A helix-borne phenylalanine, set amid hydrophobic side chains with acidic ones nearby, marks this site on the Listeria preprotein translocase subunit SecB. The binder is a nanobody, numbered sequentially rather than by an antibody scheme. Every structure and outcome here is computed, not measured.

Target: MKLELIAMTVNELNMVRVGYDDTKIGSEYSDVEIVEIDLADEGEGYFELIFKTGAQIDDLLYYSASIQAKIVAHEIDNETFESEITENIDEAAMPLFAKASQLLTNLSAEVSPIPQIVLFSANYDDSQD

Starting binder: EVQLQASGGGFVQPGGSLRLSCAASGYDVSRIHVGWFRQAPGKEREFVSAIINSDGGDTYYADSVKGRFTISRDNSKNTVYLQMNSLRAEDTATYYCAPVVLFGGGNFFPVRRYWGQGTQVTVSS

A model of the two together, with the target as the first chain:
């Protein structure tokens, strides 16, 4: 399977300051959704991914974003296309994660006196390993 | 048609054990990352554990379950297991398995199209 990103759309981009009286502004979530799975010619397919995220940074900021990518897949097996998308999901989703990280980090500079780094990387890397 | 189905939940006393199963159809579990998530009433869904599709099948755990839970994969049964030992009341939740996205530093985001039915784990004295 070879992936070709043909479009990327920012459906939602939001960032607000957290006030002292606001203990929680919104839900915390991150997920990838596979939508619009279609087969085309033999060995060719189409699908879309939506990355949705919302989180709070300490008592400073709450953000949310929704980013959608349109992807053409080449050299696929038409019988197993849907499972092949999942097998290649890391490569397919990487541009959406990168775009969200860039946008939210840059936006934090407008909302906060000091820019905040927003990376779509969990803190599972324990330096004690 | 592709599906991951979680099962094996039940009632258990604190300190007890359960093994959850995530059975795949339409997938080869050796070719995808699989993760376990849980959600207690009134709380947000949280990551529990993941096994990745690399050689060796590296495993990851949330801090709250490290040392008590073990994720494993049996390719002959096309199934991922979560062995839960030393169970506590705070482990009470609905447990879900799903394919996950791996993005640097051990990040695991669920792939929503394939949420299976959850399985209830209740830990009470």
């Amino acid at each position: 399977m070879k992936l070709e990103l043909i479009a990327m759309t920012v459906n939602e981009l939001n960032m607000v300051r957290v006030g002292y009286d606001d203990t929680k502004i919104g839900s915390e979530y991150s997920d990838v959704e596979i939508v619009e799975i279609d087969l085309a010619d033999e060995g060719e397919g189409y699908f879309e991914l939506i990355f949705k995220t919302g989180a709070q940074i300490d008592d400073l900021l709450y953000y949310s974003a929704s980013i959608q990518a349109k992807i053409v897949a080449h050299e696929i097996d038409n019988e197993t296309f849907e499972s092949e998308i999942t097998e290649n999901i890391d490569e397919a989703a990487m541009p959406l994660f990168a775009k969200a990280s860039q946008l939210l980090t840059n936006l934090s500079a407008e909302v906060s006196p000091i820019p905040q780094i927003v990376l779509f990387s969990a803190n599972y890397d324990d330096s004690q390993d | 048609e592709v599906q991951l189905q979680a099962s094996g939940g039940g009632f258990v006393q604190p300190g007890g054990s359960l093994r959850l199963s995530c059975a795949a159809s339409g997938y080869d579990v050796s070719r995808i990352h699989v993760g376990w998530f849980r959600q207690a009433p009134g709380k947000e869904r949280e990551f529990v554990s993941a096994i990745i599709n690399s050689d060796g099948g590296d495993t990851y755990y949330a801090d709250s379950v490290k040392g008590r839970f073990t994720i494993s994969r049996d390719n002959s049964k096309n199934t991922v297991y979560l062995q839960m030992n030393s169970l506590r009341a705070e482990d009470t939740a609905t447990y879900y398995c799903a394919p996950v996205v791996l993005f640097g530093g051990g990040n695991f985001f669920p792939v929503r199209r394939y949420w299976g039915q959850g399985t209830q784990v209740t830990v009470s004295s």

That phenylalanine, the target's Phe97, meets the binder's CDR3, while CDR1 lies against the target's Thr86 and Glu87. Each step is compared with the baseline, the best design so far.

## Step 1: position 107

Asparagine 107 to leucine replaces a CDR3 residue that grazes the target's Ala122. In the presence of this substitution, predicted binding appears unaffected, and the baseline stands. The leucine finds no lasting partner, so its hydrophobicity probably goes unused.

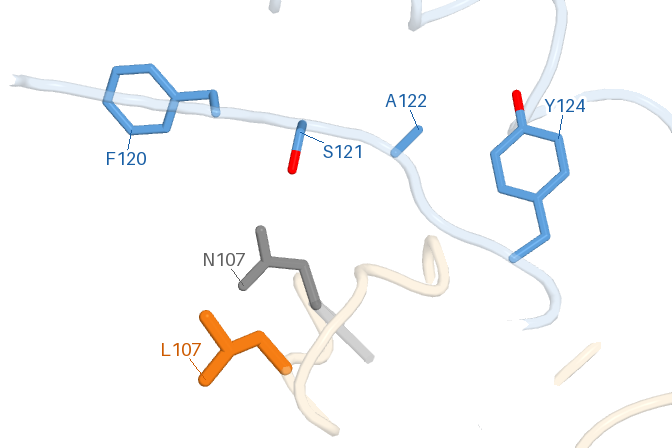
Asparagine 107 to leucine near the target's Ala122, with the old side chain gray, the new one orange and target residues blue. The close-ups each come from a single predicted structure, whose polar contacts are dashed; only those that persist from model to model count as bonds in the text.

## Step 2: position 101

Valine 101 to leucine alters a CDR3 contact with the target's Val32, Ile89 and Phe97. Carrying it, the binder is predicted to be no different from the baseline, which stays. Leucine keeps the same partners, suggesting that this hydrophobic patch accepts either size.

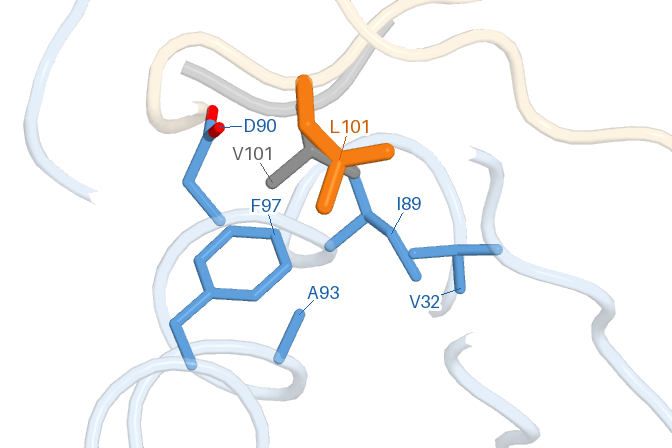
Valine 101 to leucine among the target's Val32, Ile89 and Phe97.

## Step 3: position 32

Isoleucine 32 to valine shortens a CDR1 side chain resting on the target's Thr86 and Glu87. This seems to hurt modelled binding and is dropped. Valine reaches both partners, but the binder's Tyr27 loses the target's Thr86. Isoleucine's particular shape may seat the loop better.

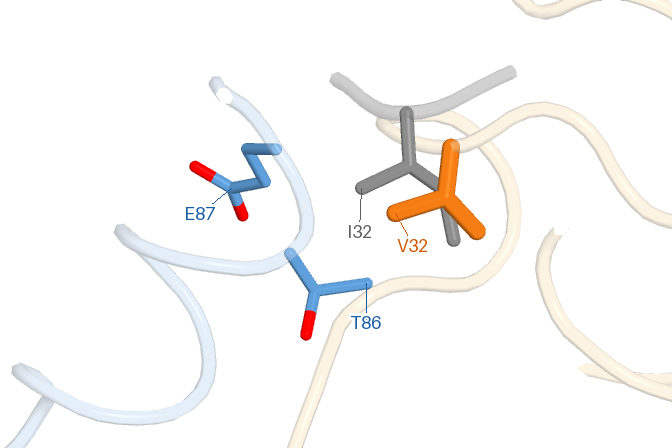
Isoleucine 32 to valine beside the target's Thr86 and Glu87.

## Step 4: position 32

Isoleucine 32 to tyrosine puts a ring at the same contact with the target's Thr86 and Glu87. The variant is predicted to be far less able to bind and is discarded. No reliable placement emerges, perhaps because the ring is too bulky against the helix.

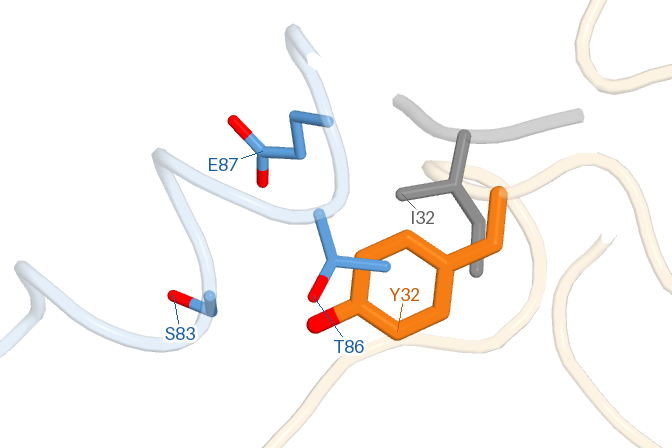
Isoleucine 32 to tyrosine near the target's Ser83, Thr86 and Glu87.

## Step 5: position 99

Proline 99 to glutamate changes a CDR3 residue touching the target's Thr86. With this substitution, the complex is expected to form much less readily, so proline stays. The binding geometry becomes uncertain. Lost loop rigidity or added negative charge near an acidic helix could be responsible.

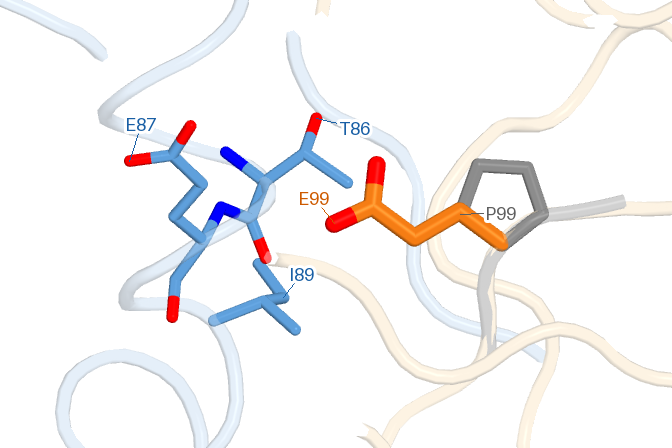
Proline 99 to glutamate, overlaid on the baseline pose near the target's Thr86, Glu87 and Ile89.

## Step 6: position 112

Arginine 112 to asparagine removes CDR3 salt bridges to the target's Asp31 and Glu33, along with a like charge near its Lys52. Predicted binding appears unaffected, and the baseline holds. The backbone hydrogen bond to the target's Val32 survives and may matter more than the charge.

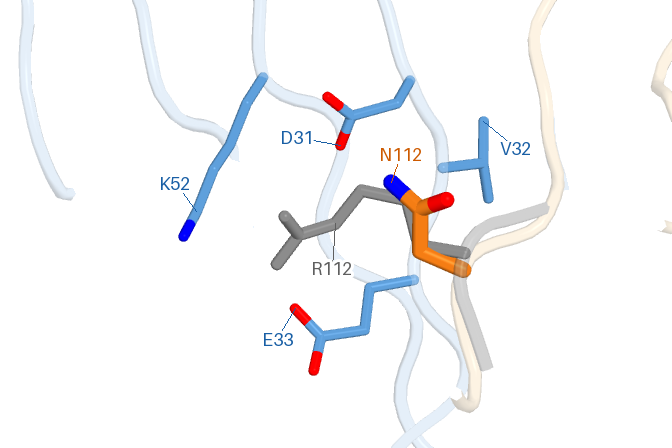
Arginine 112 to asparagine beside the target's Asp31, Val32, Glu33 and Lys52.

## Step 7: position 102

Leucine 102 to glycine strips a CDR3 residue whose backbone hydrogen-bonds to the target's Asp90. Carrying it, the binder is predicted to be stronger and becomes the baseline. The backbone now bonds to the target's Tyr124, which also meets the binder's His33 and Ile52. Removing the side chain plausibly gives the loop room to settle.

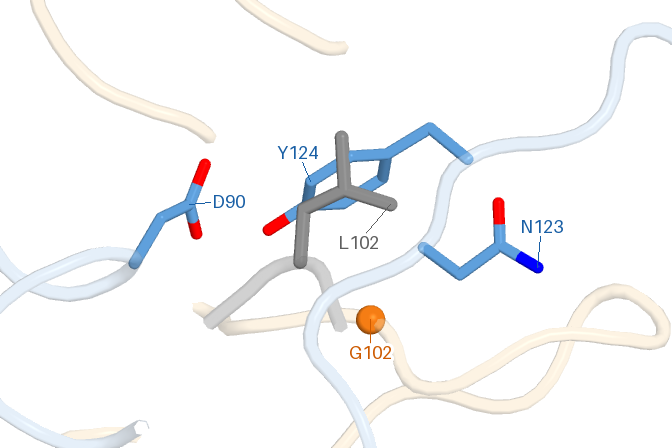
Leucine 102 to glycine near the target's Asp90 and Tyr124.

## Step 8: positions 31, 52 and 103

Arginine 31 to tyrosine, isoleucine 52 to phenylalanine and phenylalanine 103 to leucine come together. The old residues touch the target's Glu87 (by a salt bridge), Tyr124 and Phe120, respectively. The set seems to hurt modelled binding badly and is dropped. No dependable complex emerges, and the blame cannot be apportioned.

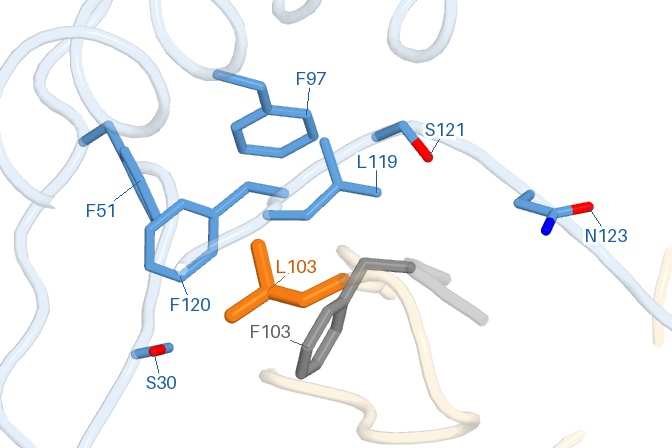
Phenylalanine 103 to leucine, overlaid on the baseline pose near the target's Phe51, Phe97 and Phe120.

## Step 9: position 32

Isoleucine 32 to leucine moves a branch in the side chain touching the target's Thr86 and Glu87. The variant is predicted to be less able to bind, so isoleucine stays. Both contacts persist, leaving the loss unexplained by them. Alongside valine and tyrosine, this suggests that exact shape matters.

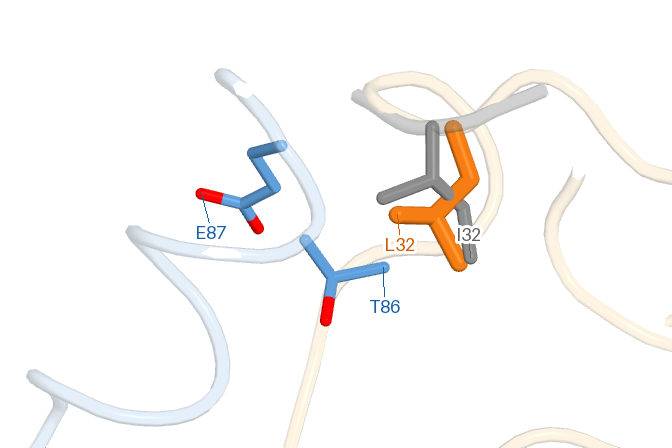
Isoleucine 32 to leucine against the target's Thr86 and Glu87.

## Step 10: position 59

Threonine 59 to alanine trims a CDR2 residue that brushes the target's Gln128. The complex is expected to form as readily, and the baseline is unchanged. Alanine makes no persistent contact, so this position seems peripheral.

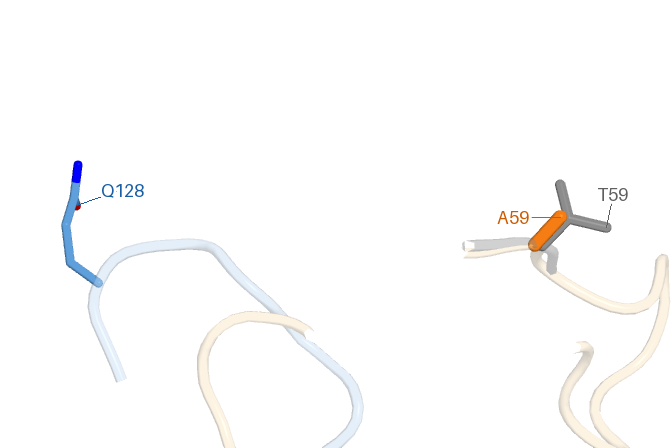
Threonine 59 to alanine near the target's Gln128.

## Step 11: position 27

Tyrosine 27 to phenylalanine removes the hydroxyl from a CDR1 ring lying on the target's Ser83 and Thr86. Predicted binding appears enhanced, and this becomes the baseline. The ring keeps its partners, perhaps now without the cost of burying a hydroxyl. The binder's Arg45 gains a salt bridge to the target's Asp31, and Gly102 switches from the target's Tyr124 back to Asp90.

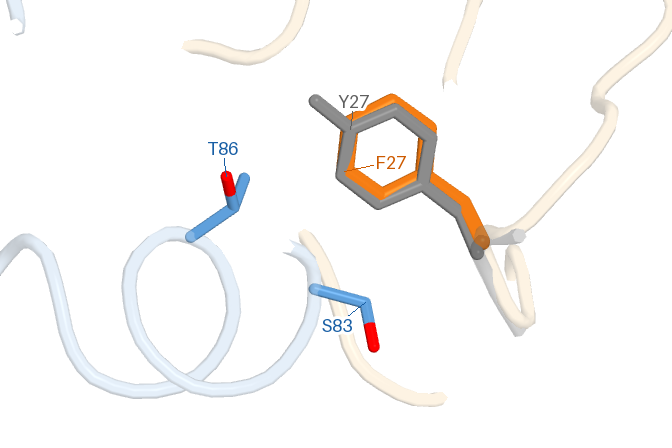
Tyrosine 27 to phenylalanine against the target's Ser83 and Thr86.

## Step 12: position 52

Isoleucine 52 to leucine changes a CDR2 residue now out of regular contact with the target. Carrying it, the binder is predicted to match the baseline, which stays. Leucine is equally unengaged, which probably explains the tie.

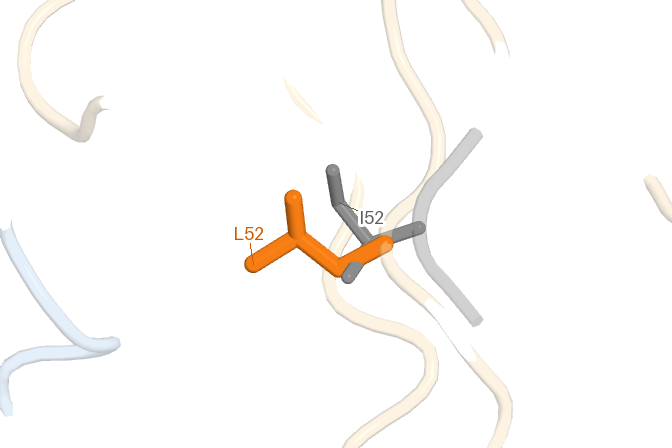
Isoleucine 52 to leucine, with no target residue close enough to draw.

## Step 13: position 33

Histidine 33 to threonine replaces a CDR1 residue that hydrogen-bonds to the target's Asp90. This seems to hurt modelled binding and is dropped. Threonine is probably too short to reach, and the binder's Gly102 also loses its bond to that aspartate.

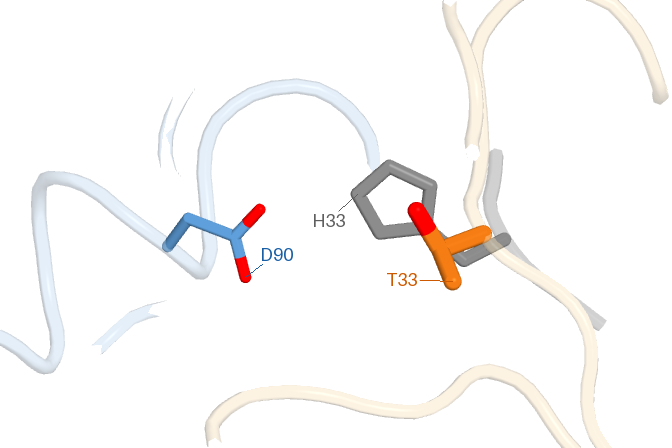
Histidine 33 to threonine near the target's Asp90.

## Step 14: position 31

Arginine 31 to threonine removes CDR1's salt bridge to the target's Glu87. The variant is predicted to be far less able to bind and is discarded. It cannot be placed with any certainty. Arginine's reach and charge likely suit this acidic helix, and its loss may also have contributed in step 8.

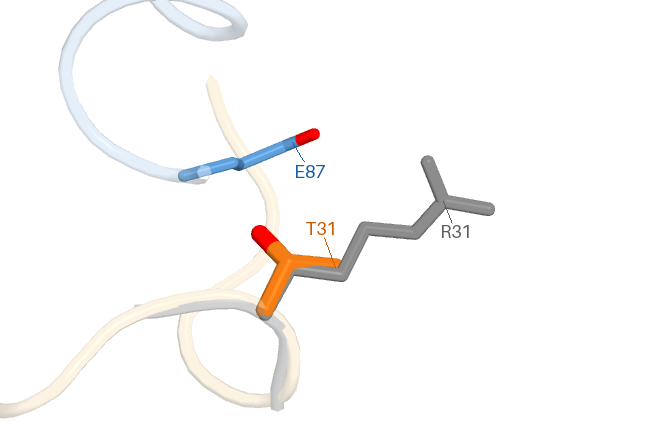
Arginine 31 to threonine, overlaid on the baseline pose beside the target's Glu87.

## Step 15: positions 52, 105 and 107

Isoleucine 52 to leucine joins glycine 105 to tyrosine and asparagine 107 to arginine. Of the old residues, only the glycine even skims the target, at Asn123. The complex is expected to form more readily, and all three enter the baseline.

Arg107 forms a salt bridge with the target's Glu28, and Tyr105 brushes its Ile117, Val118 and Leu119. The binder's Leu52, His33 and Gly102 engage the target's Tyr124, while Tyr60 hydrogen-bonds to the target's Ser127. Leu52 alone was neutral, so the gain probably needs one or both CDR3 substitutions, whose effects are not separated.

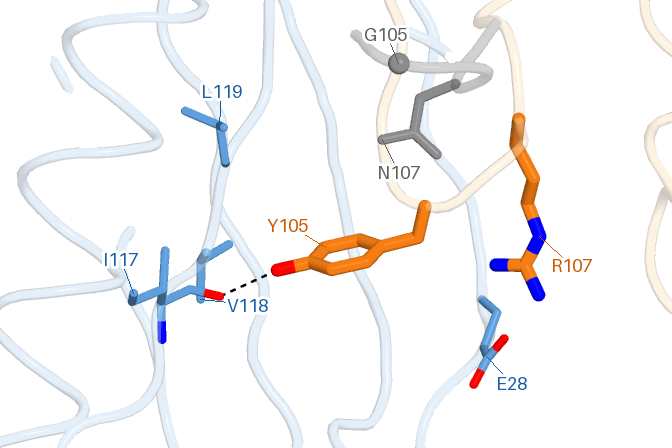
Glycine 105 to tyrosine and asparagine 107 to arginine near the target's Glu28, Ile117, Val118 and Leu119, with the old binder overlaid on the new pose.

## Step 16: positions 102, 104 and 105

Glycine 102 to asparagine, glycine 104 to histidine and tyrosine 105 to serine rework CDR3. The first old residue bonds to the target's Tyr124, and the others lie lightly near its Leu119. In their presence, predicted binding appears greatly diminished, and the baseline stays.

Asn102 bonds to the target's Asp90 and Asn123, His104 bonds to its Ser121, and Ser105 lacks a partner. The binder's His33 and Leu52 lose the target's Tyr124. The new bonds apparently do not compensate, though no single substitution can be blamed.

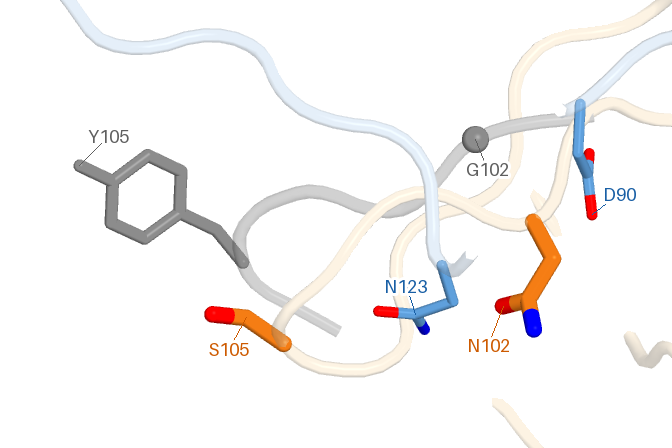
Glycine 102 to asparagine and tyrosine 105 to serine near the target's Asp90 and Asn123, with the old binder overlaid on the new pose.

## Step 17: position 102

Glycine 102 to glutamine adds a side chain where the backbone bonds to the target's Tyr124. Carrying it, the binder is predicted to be weaker and is set aside. The backbone returns to the target's Asp90, and the binder's His33 and Leu52 again lose the tyrosine. As with leucine and asparagine, a side chain here seems to obstruct that arrangement.

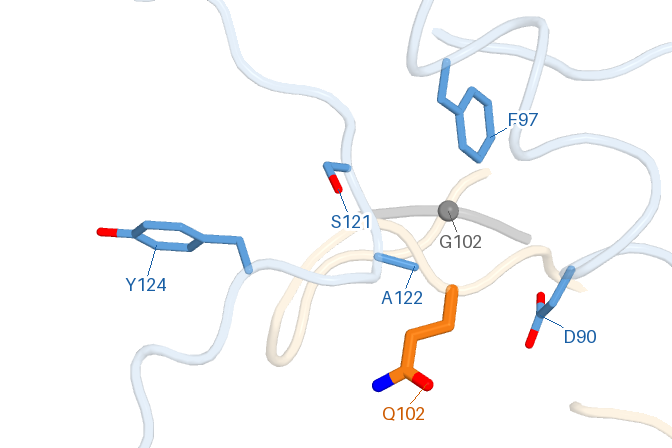
Glycine 102 to glutamine near the target's Asp90 and Tyr124.

## What the target favors

The best design comes from step 15 and is predicted to bind far better than the start. It carries Phe27, Leu52, Gly102, Tyr105 and Arg107.

Final binder: EVQLQASGGGFVQPGGSLRLSCAASGFDVSRIHVGWFRQAPGKEREFVSAILNSDGGDTYYADSVKGRFTISRDNSKNTVYLQMNSLRAEDTATYYCAPVVGFGYGRFFPVRRYWGQGTQVTVSS

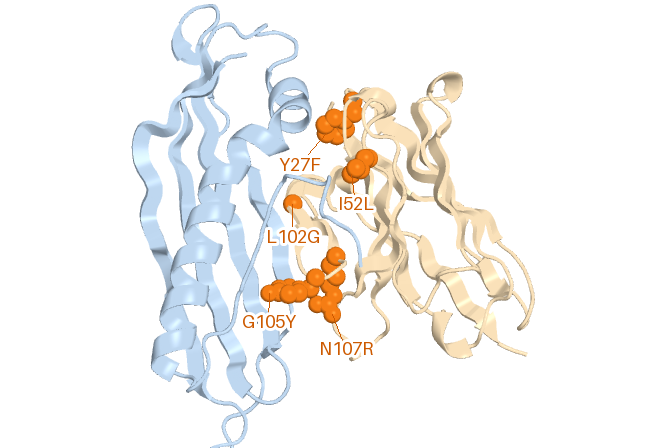
The final complex, with the target pale blue, the binder pale orange and side chains that differ from the start as orange spheres.

The predictions favor a hydrophobic CDR3 over the target's Phe97, with valine or leucine at binder position 101 and the untested Phe109 alongside. Against the target's helix from Ser83 to Asp90, they favor phenylalanine at 27, isoleucine at 32, proline at 99 and hydrogen-bonding histidine at 33. Arginine is preferred at 31, although in the final model it touches the target's Glu87 without a salt bridge.

Glycine is favored at 102, probably leaving room for the target's Tyr124. Leu52, Tyr105 and Arg107 are supported as a group. The binder's Pro110 and Arg112 pair with the backbone of the target's Val32, and the charge at 112 appears dispensable.

The predictions argue against shortening the binder's Arg31 or His33, reshaping Ile32, placing glutamate at 99, or restoring a side chain at 102.